The target is the protein cereblon from flowering plants (Mesangiospermae), possibly a single domain of it.

Target sequence: MWKQISGAPKIHDLVKNPDILSFYIASRLPLSQTTRQELLEIHGVSYRLQRELQLLERFNIVRCKSCQTVIAKRSDMLVMSSDGPLNAYVNTHGFVSETMTFYDASHVVLNGHPIKEHSWFPGYAWTITNCEVCESHMGWLFTTSKKNLKPKHFWAIRSSQIADDACISS

Starting binder: MSIVSLLLKKILEFPEIIFKDDEEFIVFYVLYKLVEKSEDDDDDDDDDDDDELIAALLEEAKEERKKWKKKIF

In silico complex, binder last:
């Protein structure tokens, strides 16, 4: 399997040669053209690797598109669908909302009470969730009182409300 | 843990967002495990048996990819 990946360095070369590895990582991360060029221009393997790590730490942070307030971390992403933690859901009017689901969210406020009607997740009630700072509709908190359901709550954040990052291509 | 190992571990924390397909995840998973092994092991003869190790790691990587695609609880 490995030998059939055309153009890829042999894995042993990557393991034994950090210089080669740092360039391979730079070529495979989903980076903007400008950011990728900056990595390629760094002198020193350790400096390039440190910059790559810094970019991943930056990528971990999910921010409100309107005000840049930290809302969640990608490391807290939760799988609630067979297709992974990023999914599209349709409401009763046919409008599609692409969401990311998380174990935890920060700097958000709830609007109203939990509602069971038309929930995308059987057994969970949804509550409208807004950014604490700018009040933009970020998504929903899903909660359950059923003993057999886990997790007891989770957040669904609308992808359209997540800030872009100039260093990361989507 | 070296900066290389930290970086590879961090890359693997975001497989649904960073990687567009399973092959990229598998490559980085195998790479991480081989780097981790080489940092814990000081002998020079392990390269001769790596085909069996790589095959086992490929199957392990497929199982780890499935964990990231788990069904709703």
């Amino acid at each position: 399997m490995w030998k059939q990946i055309s153009g890829a360095p042999k894995i042993h070369d990557l393991v034994k040669n950090p210089d080669i590895l740092s360039f391979y990582i730079a070529s495979r991360l989903p980076l903007s053209q400008t950011t990728r060029q900056e990595l390629l221009e760094i002198h020193g393997v350790s400096y390039r690797l440190q910059r790559e790590l810094q970019l991943l730490e930056r990528f971990n942070i999910v921010r409100c598109k309107s005000c840049q307030t930290v809302i969640a971390k990608r490391s807290d992403m939760l799988v609630m669908s067979s297709d992974g933690p990023l999914n599209a859901y349709v409401n009763t009017h046919g409008f599609v909302s692409e969401t990311m689901t998380f174990y935890d969210a920060s700097h958000v406020v709830l609007n109203g009470h939990p509602i069971k009607e038309h929930s995308w997740f059987p057994g969970y009630a949804w509550t409208i969730t807004n950014c604490e700072v700018c009040e933009s509709h970020m998504g929903w908190l899903f909660t359950t009182s059923k003993k057999n359901l886990k997790p007891k709550h989770f957040w669904a954040i609308r992808s359209s409300q997540i800030a872009d990052d100039a260093c990361i291509s989507s | 843990m070296s900066i290389v190992s930290l970086l590879l571990k961090k890359i693997l924390e975001f497989p649904e967002i960073i990687f567009k397909d399973d092959e990229e995840f598998i490559v980085f998973y195998v790479l991480y495990k081989l780097v981790e092994k080489s940092e814990d092991d000081d002998d020079d003869d392990d390269d001769d048996d790596d085909d069996e190790l790589i095959a086992a790691l490929l199957e392990e990587a497929k199982e780890e990819r499935k964990k990231w695609k788990k069904k709703i609880f």

Every structure and binding outcome here is predicted, and none is measured.

The first mutant makes the replacements I3K, K10L, I11L and V35P in the starting binder, our initial baseline. Ile3 touches target Leu49 and Gln50, Lys10 target Leu53 and Leu56, Ile11 target Ile25, Leu29 and Leu56, and Val35 target Val15. Judged against the baseline, its predicted hold is far looser. No reliable pose emerges. A charge beside a leucine and a proline inside a helix are both plausible causes.

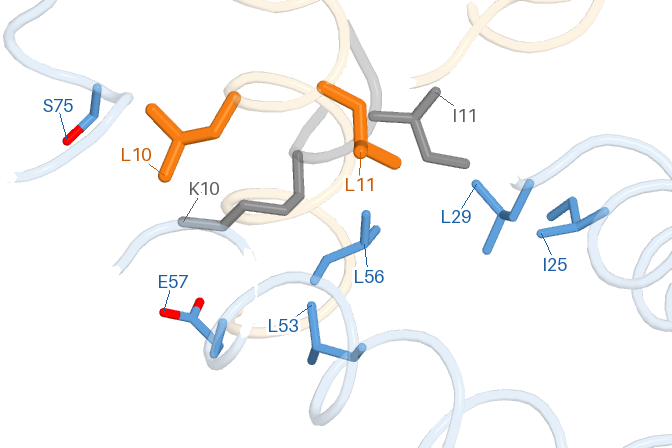
K10L and I11L overlaid on the baseline pose near target Ile25, Leu53 and Leu56, with old side chains gray, new ones orange and target residues blue. Each close-up shows one of several predicted models, with close polar atoms joined by dashes; the discussion ignores those that don't recur across predictions.

Again from the starting binder, I11E, D50T and K70V replace the hydrophobic Ile11, an Asp50 that hydrogen-bonds to target His12, and a lysine with no steady contact. Together they sharply decrease predicted affinity. The binder cannot be placed with confidence, perhaps because burying a carboxylate among hydrophobic side chains is costly.

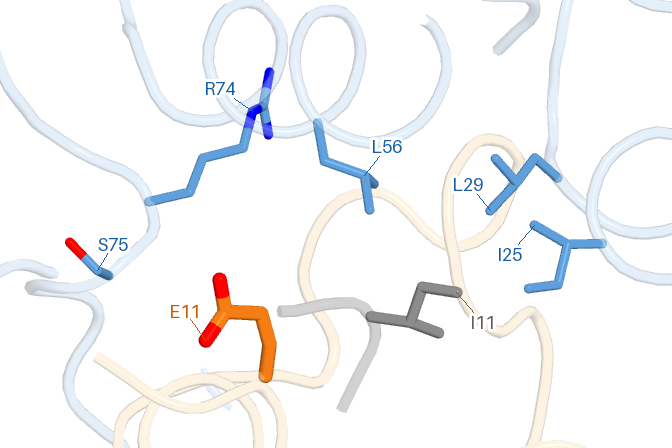
I11E overlaid on the baseline pose near target Ile25, Leu29 and Leu56.

L58M, K62W and I72W change helix 4, where Leu58 grazes target Met1, Lys62 has no steady partner and Ile72 rests on target Met80. This mutant is predicted to perform on par with the baseline and is not kept. Met58 lies against target Met1 and Trp2, and Trp72 against target Val79, while Trp62 finds nothing. Extra bulk here apparently adds little.

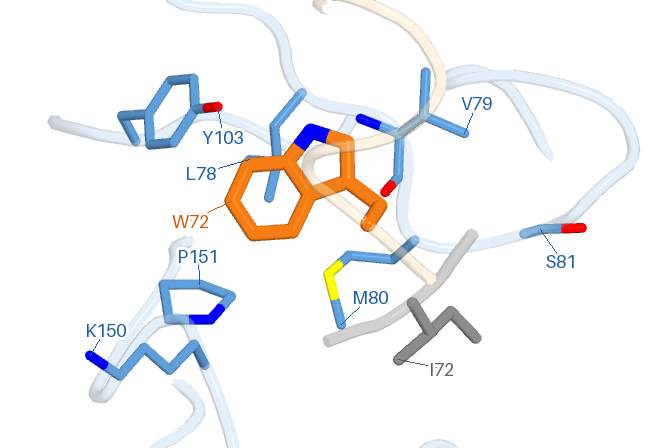
I72W near target Val79 and Met80.

V35S and I72Y replace the residues touching target Val15 and Met80, while K69H and K70L replace lysines without steady contacts. If these were made, binding would probably be compromised. Tyr72 meets target Val79, but Ser35 loses its partner, and binder Leu31 and Leu34 leave target Ile11. Thinner hydrophobic packing along binder helix 3 may be responsible.

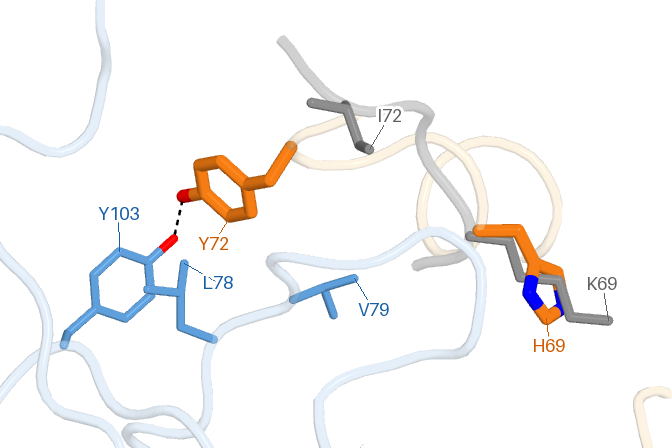
I72Y and K69H near target Val79 and Tyr103, with the old binder overlaid on the new pose.

The next mutant carries L6N, L7F, F14Q and L58F. Leu7 nestles among target Ile25, Leu49, Glu52, Leu53 and Leu56, and Phe14 lies against target Phe59, Asn60, Arg74 and Ser75. Leu6 and Leu58 only brush the target. The predicted hold is much looser than the baseline's, with no dependable pose. A rigid ring may not fit the space Leu7 fills, and glutamine gives up Phe14's nonpolar surface.

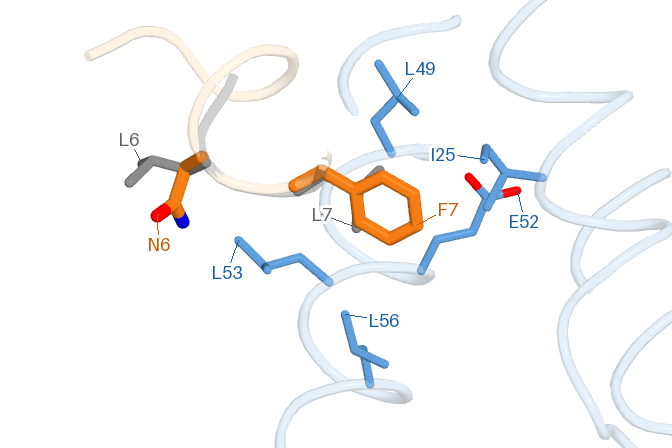
L7F and L6N near target Ile25, Leu49, Leu53 and Leu56.

E16D, F28N and V35I alter residues that touch, respectively, target Pro85, target Tyr24 and Arg28, and target Val15. They greatly decrease computed affinity. Asp16 and Ile35 keep their partners, whereas Asn28 has none, and some packing elsewhere is lost. The ring is the likeliest loss, since a small amide cannot cover the flat faces of tyrosine and arginine as well.

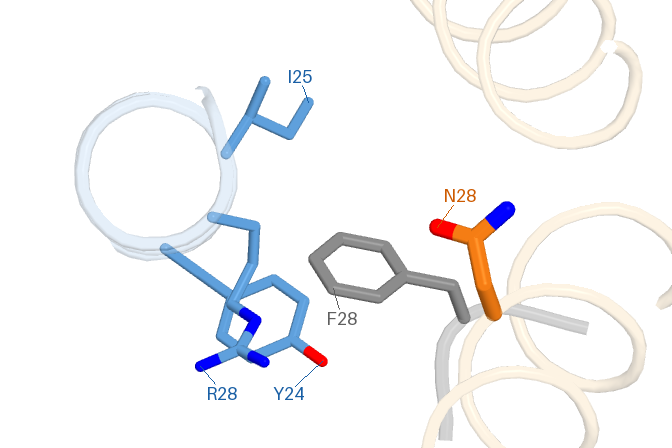
F28N near target Tyr24, Ile25 and Arg28.

L8V, L34I, D47S and D50H come next. Leu8 grazes target Ile25, Leu34 spans target Ile11 and Val15, Asp47 has no steady contact, and Asp50 bonds to target His12. The mutant is predicted to perform worse than the baseline. Val8 loses contact, Ile34 reaches only target Val15, and His50 merely brushes target His12 and Lys16. Reduced packing and the missing hydrogen bond could both contribute.

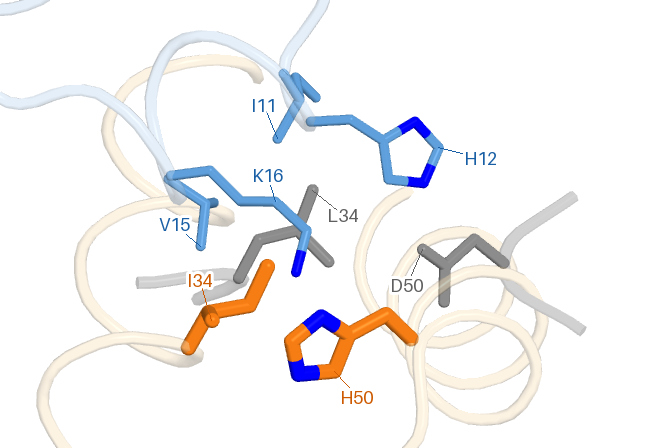
L34I and D50H near target Ile11, His12, Val15 and Lys16.

L8M and K10L revisit the helix 1 residues beside target Ile25, Leu53 and Leu56, while V27Y replaces a valine touching target Trp2 and Tyr24. With these, binding would probably be severely compromised. The pose shifts: Tyr27 meets target Ile5, Leu10 keeps only target Leu53, and binder Ile3 loses its partners. Tyrosine may be too large for position 27.

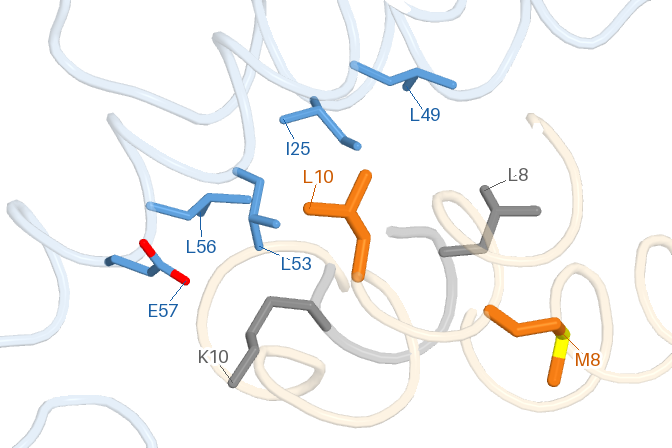
K10L and L8M near target Ile25, Leu53 and Leu56.

I11F puts a ring where Ile11 meets target Ile25, Leu29 and Leu56. It comes with D50E, K71L and I72T, at residues near target His12, Val79 and Met80, respectively. The modelled hold is far looser than the baseline's. Phe11 keeps its partners and adds target Arg28, but Glu50 lacks the hydrogen bond and Thr72 has no steady contact. Binder Ile18 also leaves target Pro30, so the ring may be displacing its neighbours.

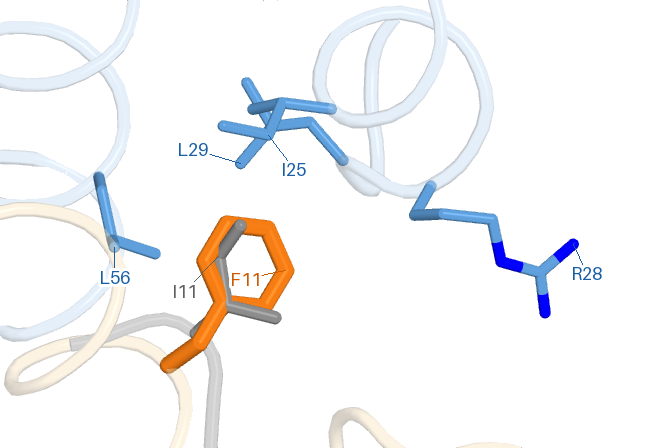
I11F among target Ile25, Arg28, Leu29 and Leu56.

Another mutant combines I17D, L31Y, L34M and K69H. Ile17 touches target Phe59 and Met77, Leu31 and Leu34 together cover target Ile11, Leu14 and Val15, and Lys69 is free. Predicted affinity decreases. Asp17 forms a salt bridge with target Arg74, Tyr31 hydrogen-bonds to the backbone of target Leu14, and Met34 keeps only target Ile11. The new polar bonds seemingly fail to repay lost packing, including that of binder Phe28 on target Arg28.

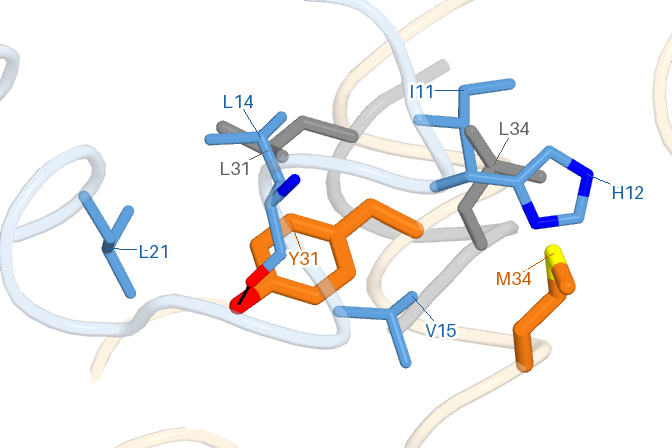
L31Y and L34M near target Ile11, Leu14, Val15 and Leu21.

I11G removes the side chain facing target Ile25, Leu29 and Leu56, F14W enlarges the ring beside target Phe59, and K69M replaces the free lysine. The mutant is expected to perform far worse than the baseline. Its placement is uncertain. Glycine probably leaves a cavity and destabilizes the helix, though tryptophan could share the blame.

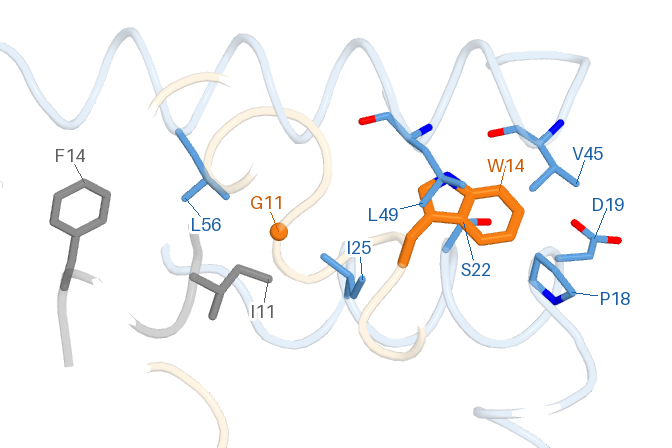
F14W and I11G overlaid on the baseline pose, with target Ile25, Leu49 and Leu56 drawn.

F14L, V27I and F73Q replace the ring beside target Phe59 and Arg74, the valine on target Trp2 and Tyr24, and the terminal ring on target Pro151. If these were made, binding would probably be about unchanged, so the baseline stays. Leu14 retains target Phe59 and Arg74, Ile27 retains target Tyr24, and Gln73 loses contact. Neither ring appears essential.

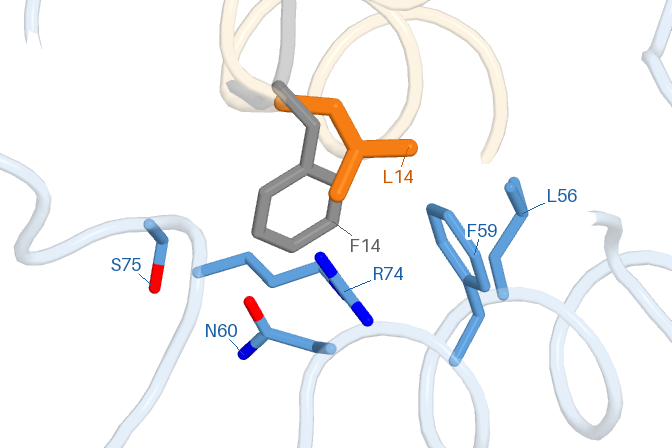
F14L near target Phe59, Asn60 and Arg74.

I17L changes the residue on target Phe59 and Met77, while V27K, V30L and L31F change the helix 3 face covering target Trp2, Ile11, Leu14 and Tyr24. Against the baseline, the predicted hold is much looser. Leu17 and Phe31 gain partners, but Leu30 leaves target Ile11 and Lys27 now lies against it. Crowding, plus a charge on a hydrophobic surface, may explain the drop.

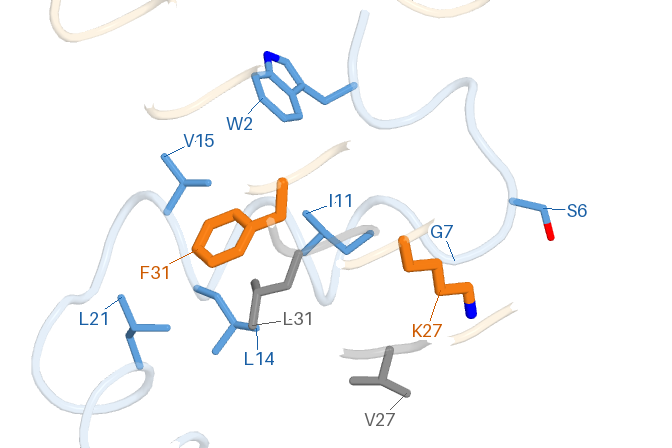
L31F and V27K near target Ile11, Leu14, Val15 and Leu21.

F14L returns, this time with E24D and I72N. Phe14 lies beside target Phe59, Glu24 has no steady contact, and Ile72 touches target Met80. The combination increases predicted affinity and becomes the baseline. Leu14 touches target Phe59 and Asn60, Asp24 forms a salt bridge with target Arg28, and Asn72 makes a backbone-to-backbone hydrogen bond with target Val79. Since F14L earlier appeared in a neutral mutant, the new polar bonds are plausible contributors, though neither is tested alone.

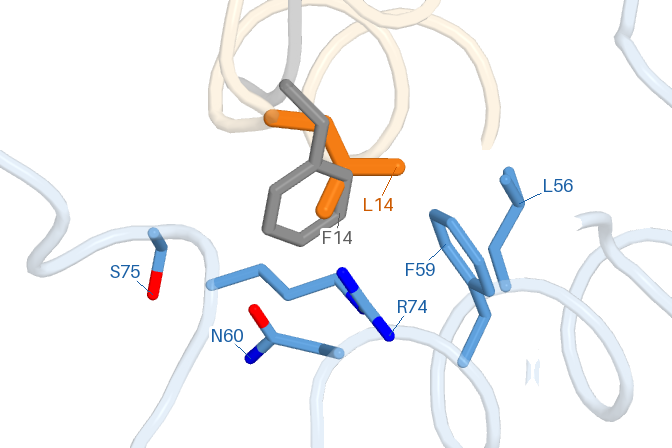
F14L near target Leu56, Phe59 and Asn60.

E16I, V27T, V30T and D50L are made on this new baseline, where Glu16 has no steady contact and Val27, Val30 and Asp50 touch target Tyr24, Ile11 and His12, respectively. The mutant is predicted to perform better and becomes the baseline in turn. In a shifted pose, Ile16 covers target Pro30 and Phe59, and Leu50 lies along target His12 and Lys16. Both threonines touch target Ile11, and Thr27 also hydrogen-bonds to target Lys10. The gain may come from added nonpolar contact and from threonine offering a hydroxyl at valine's size.

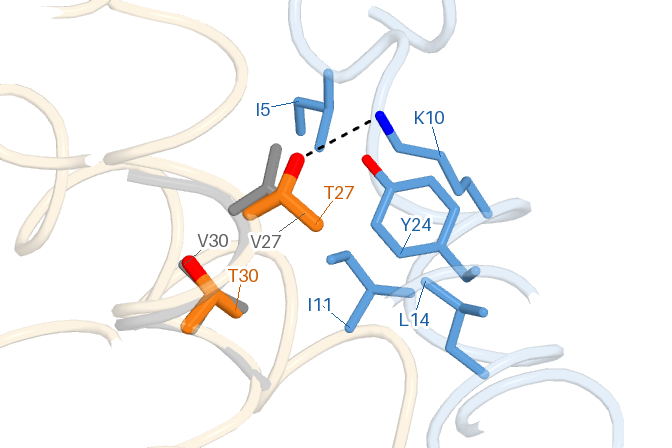
V27T and V30T near target Lys10, Ile11 and Tyr24.

L6D, L7R, I16L and V35L follow. Leu6 touches target Leu53, Leu7 fills the patch around target Ile25, Leu49 and Leu56, Ile16 covers target Pro30 and Phe59, and Val35 grazes target Val15. With these, binding would probably be badly compromised. The pose moves, with Arg7 bonding to the backbone of target Ser46, Leu16 leaving target Pro30, and Asp6 and Leu35 lacking partners. The hydrophobic patch likely cannot accommodate a charge.

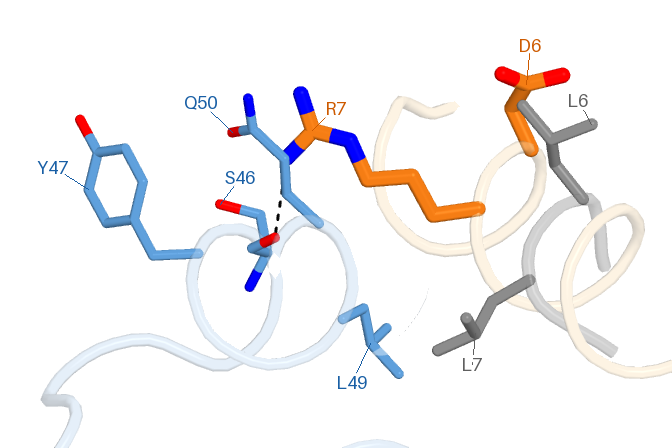
L7R and L6D near target Ser46, Leu49 and Gln50, with the old binder overlaid on the new pose.

L14M, D24E, L50F and K62Y also start from the baseline. Leu14 touches target Leu56, Asn60 and Arg74, Asp24 pairs with target Arg28, Leu50 lies on target His12 and Lys16, and Lys62 bonds to the backbone of target Gln4. The predicted hold is looser. Met14 gains partners and Glu24 keeps the salt bridge, but Phe50 leaves target Lys16 and Tyr62 loses the bond. Those losses, with binder Thr27 and Leu31 leaving target Ile11, may outweigh the gains.

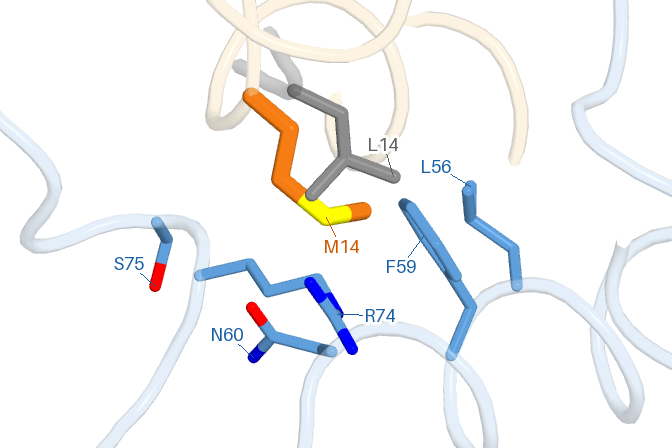
L14M near target Leu56, Phe59, Asn60 and Arg74.

The best design overall carries F14L, E16I, E24D, V27T, V30T, D50L and I72N. It is predicted to bind better than the starting binder, through a confidently modelled interface.

Final binder: MSIVSLLLKKILELPIIIFKDDEDFITFYTLYKLVEKSEDDDDDDDDDDLDELIAALLEEAKEERKKWKKKNF

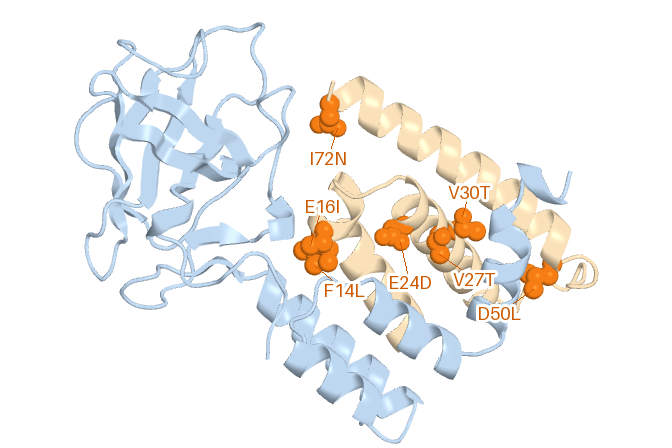
The final complex, with the target pale blue, the binder pale orange and side chains that differ from the start as orange spheres.

The predictions favor aliphatic side chains on two hydrophobic surfaces of cereblon, although replacements always come in groups, so single-position preferences are inferences. Binder Ile3, Leu7 and Ile11 cover the surface around target Ile25, Leu49, Leu53 and Leu56, with Leu14 and Ile16 extending toward target Asn60 and Phe59. Binder Thr30, Leu31 and Leu34 cover the other, around target Ile11, Leu14 and Val15, with Leu50 nearby on target His12 and Lys16.

Between these surfaces, the models favor binder Phe28 against target Tyr24 and Arg28, an acid at binder position 24 to pair with that arginine, and a compact residue at 27, such as a threonine that bonds to target Lys10. Binder Lys62 and Asn72 add peripheral contacts.

The predictions argue against replacing binder Leu7 or Ile11, removing the ring at 28, putting long or bulky side chains at 27 or aromatic ones at 31, and trading established hydrophobic packing for new polar bonds.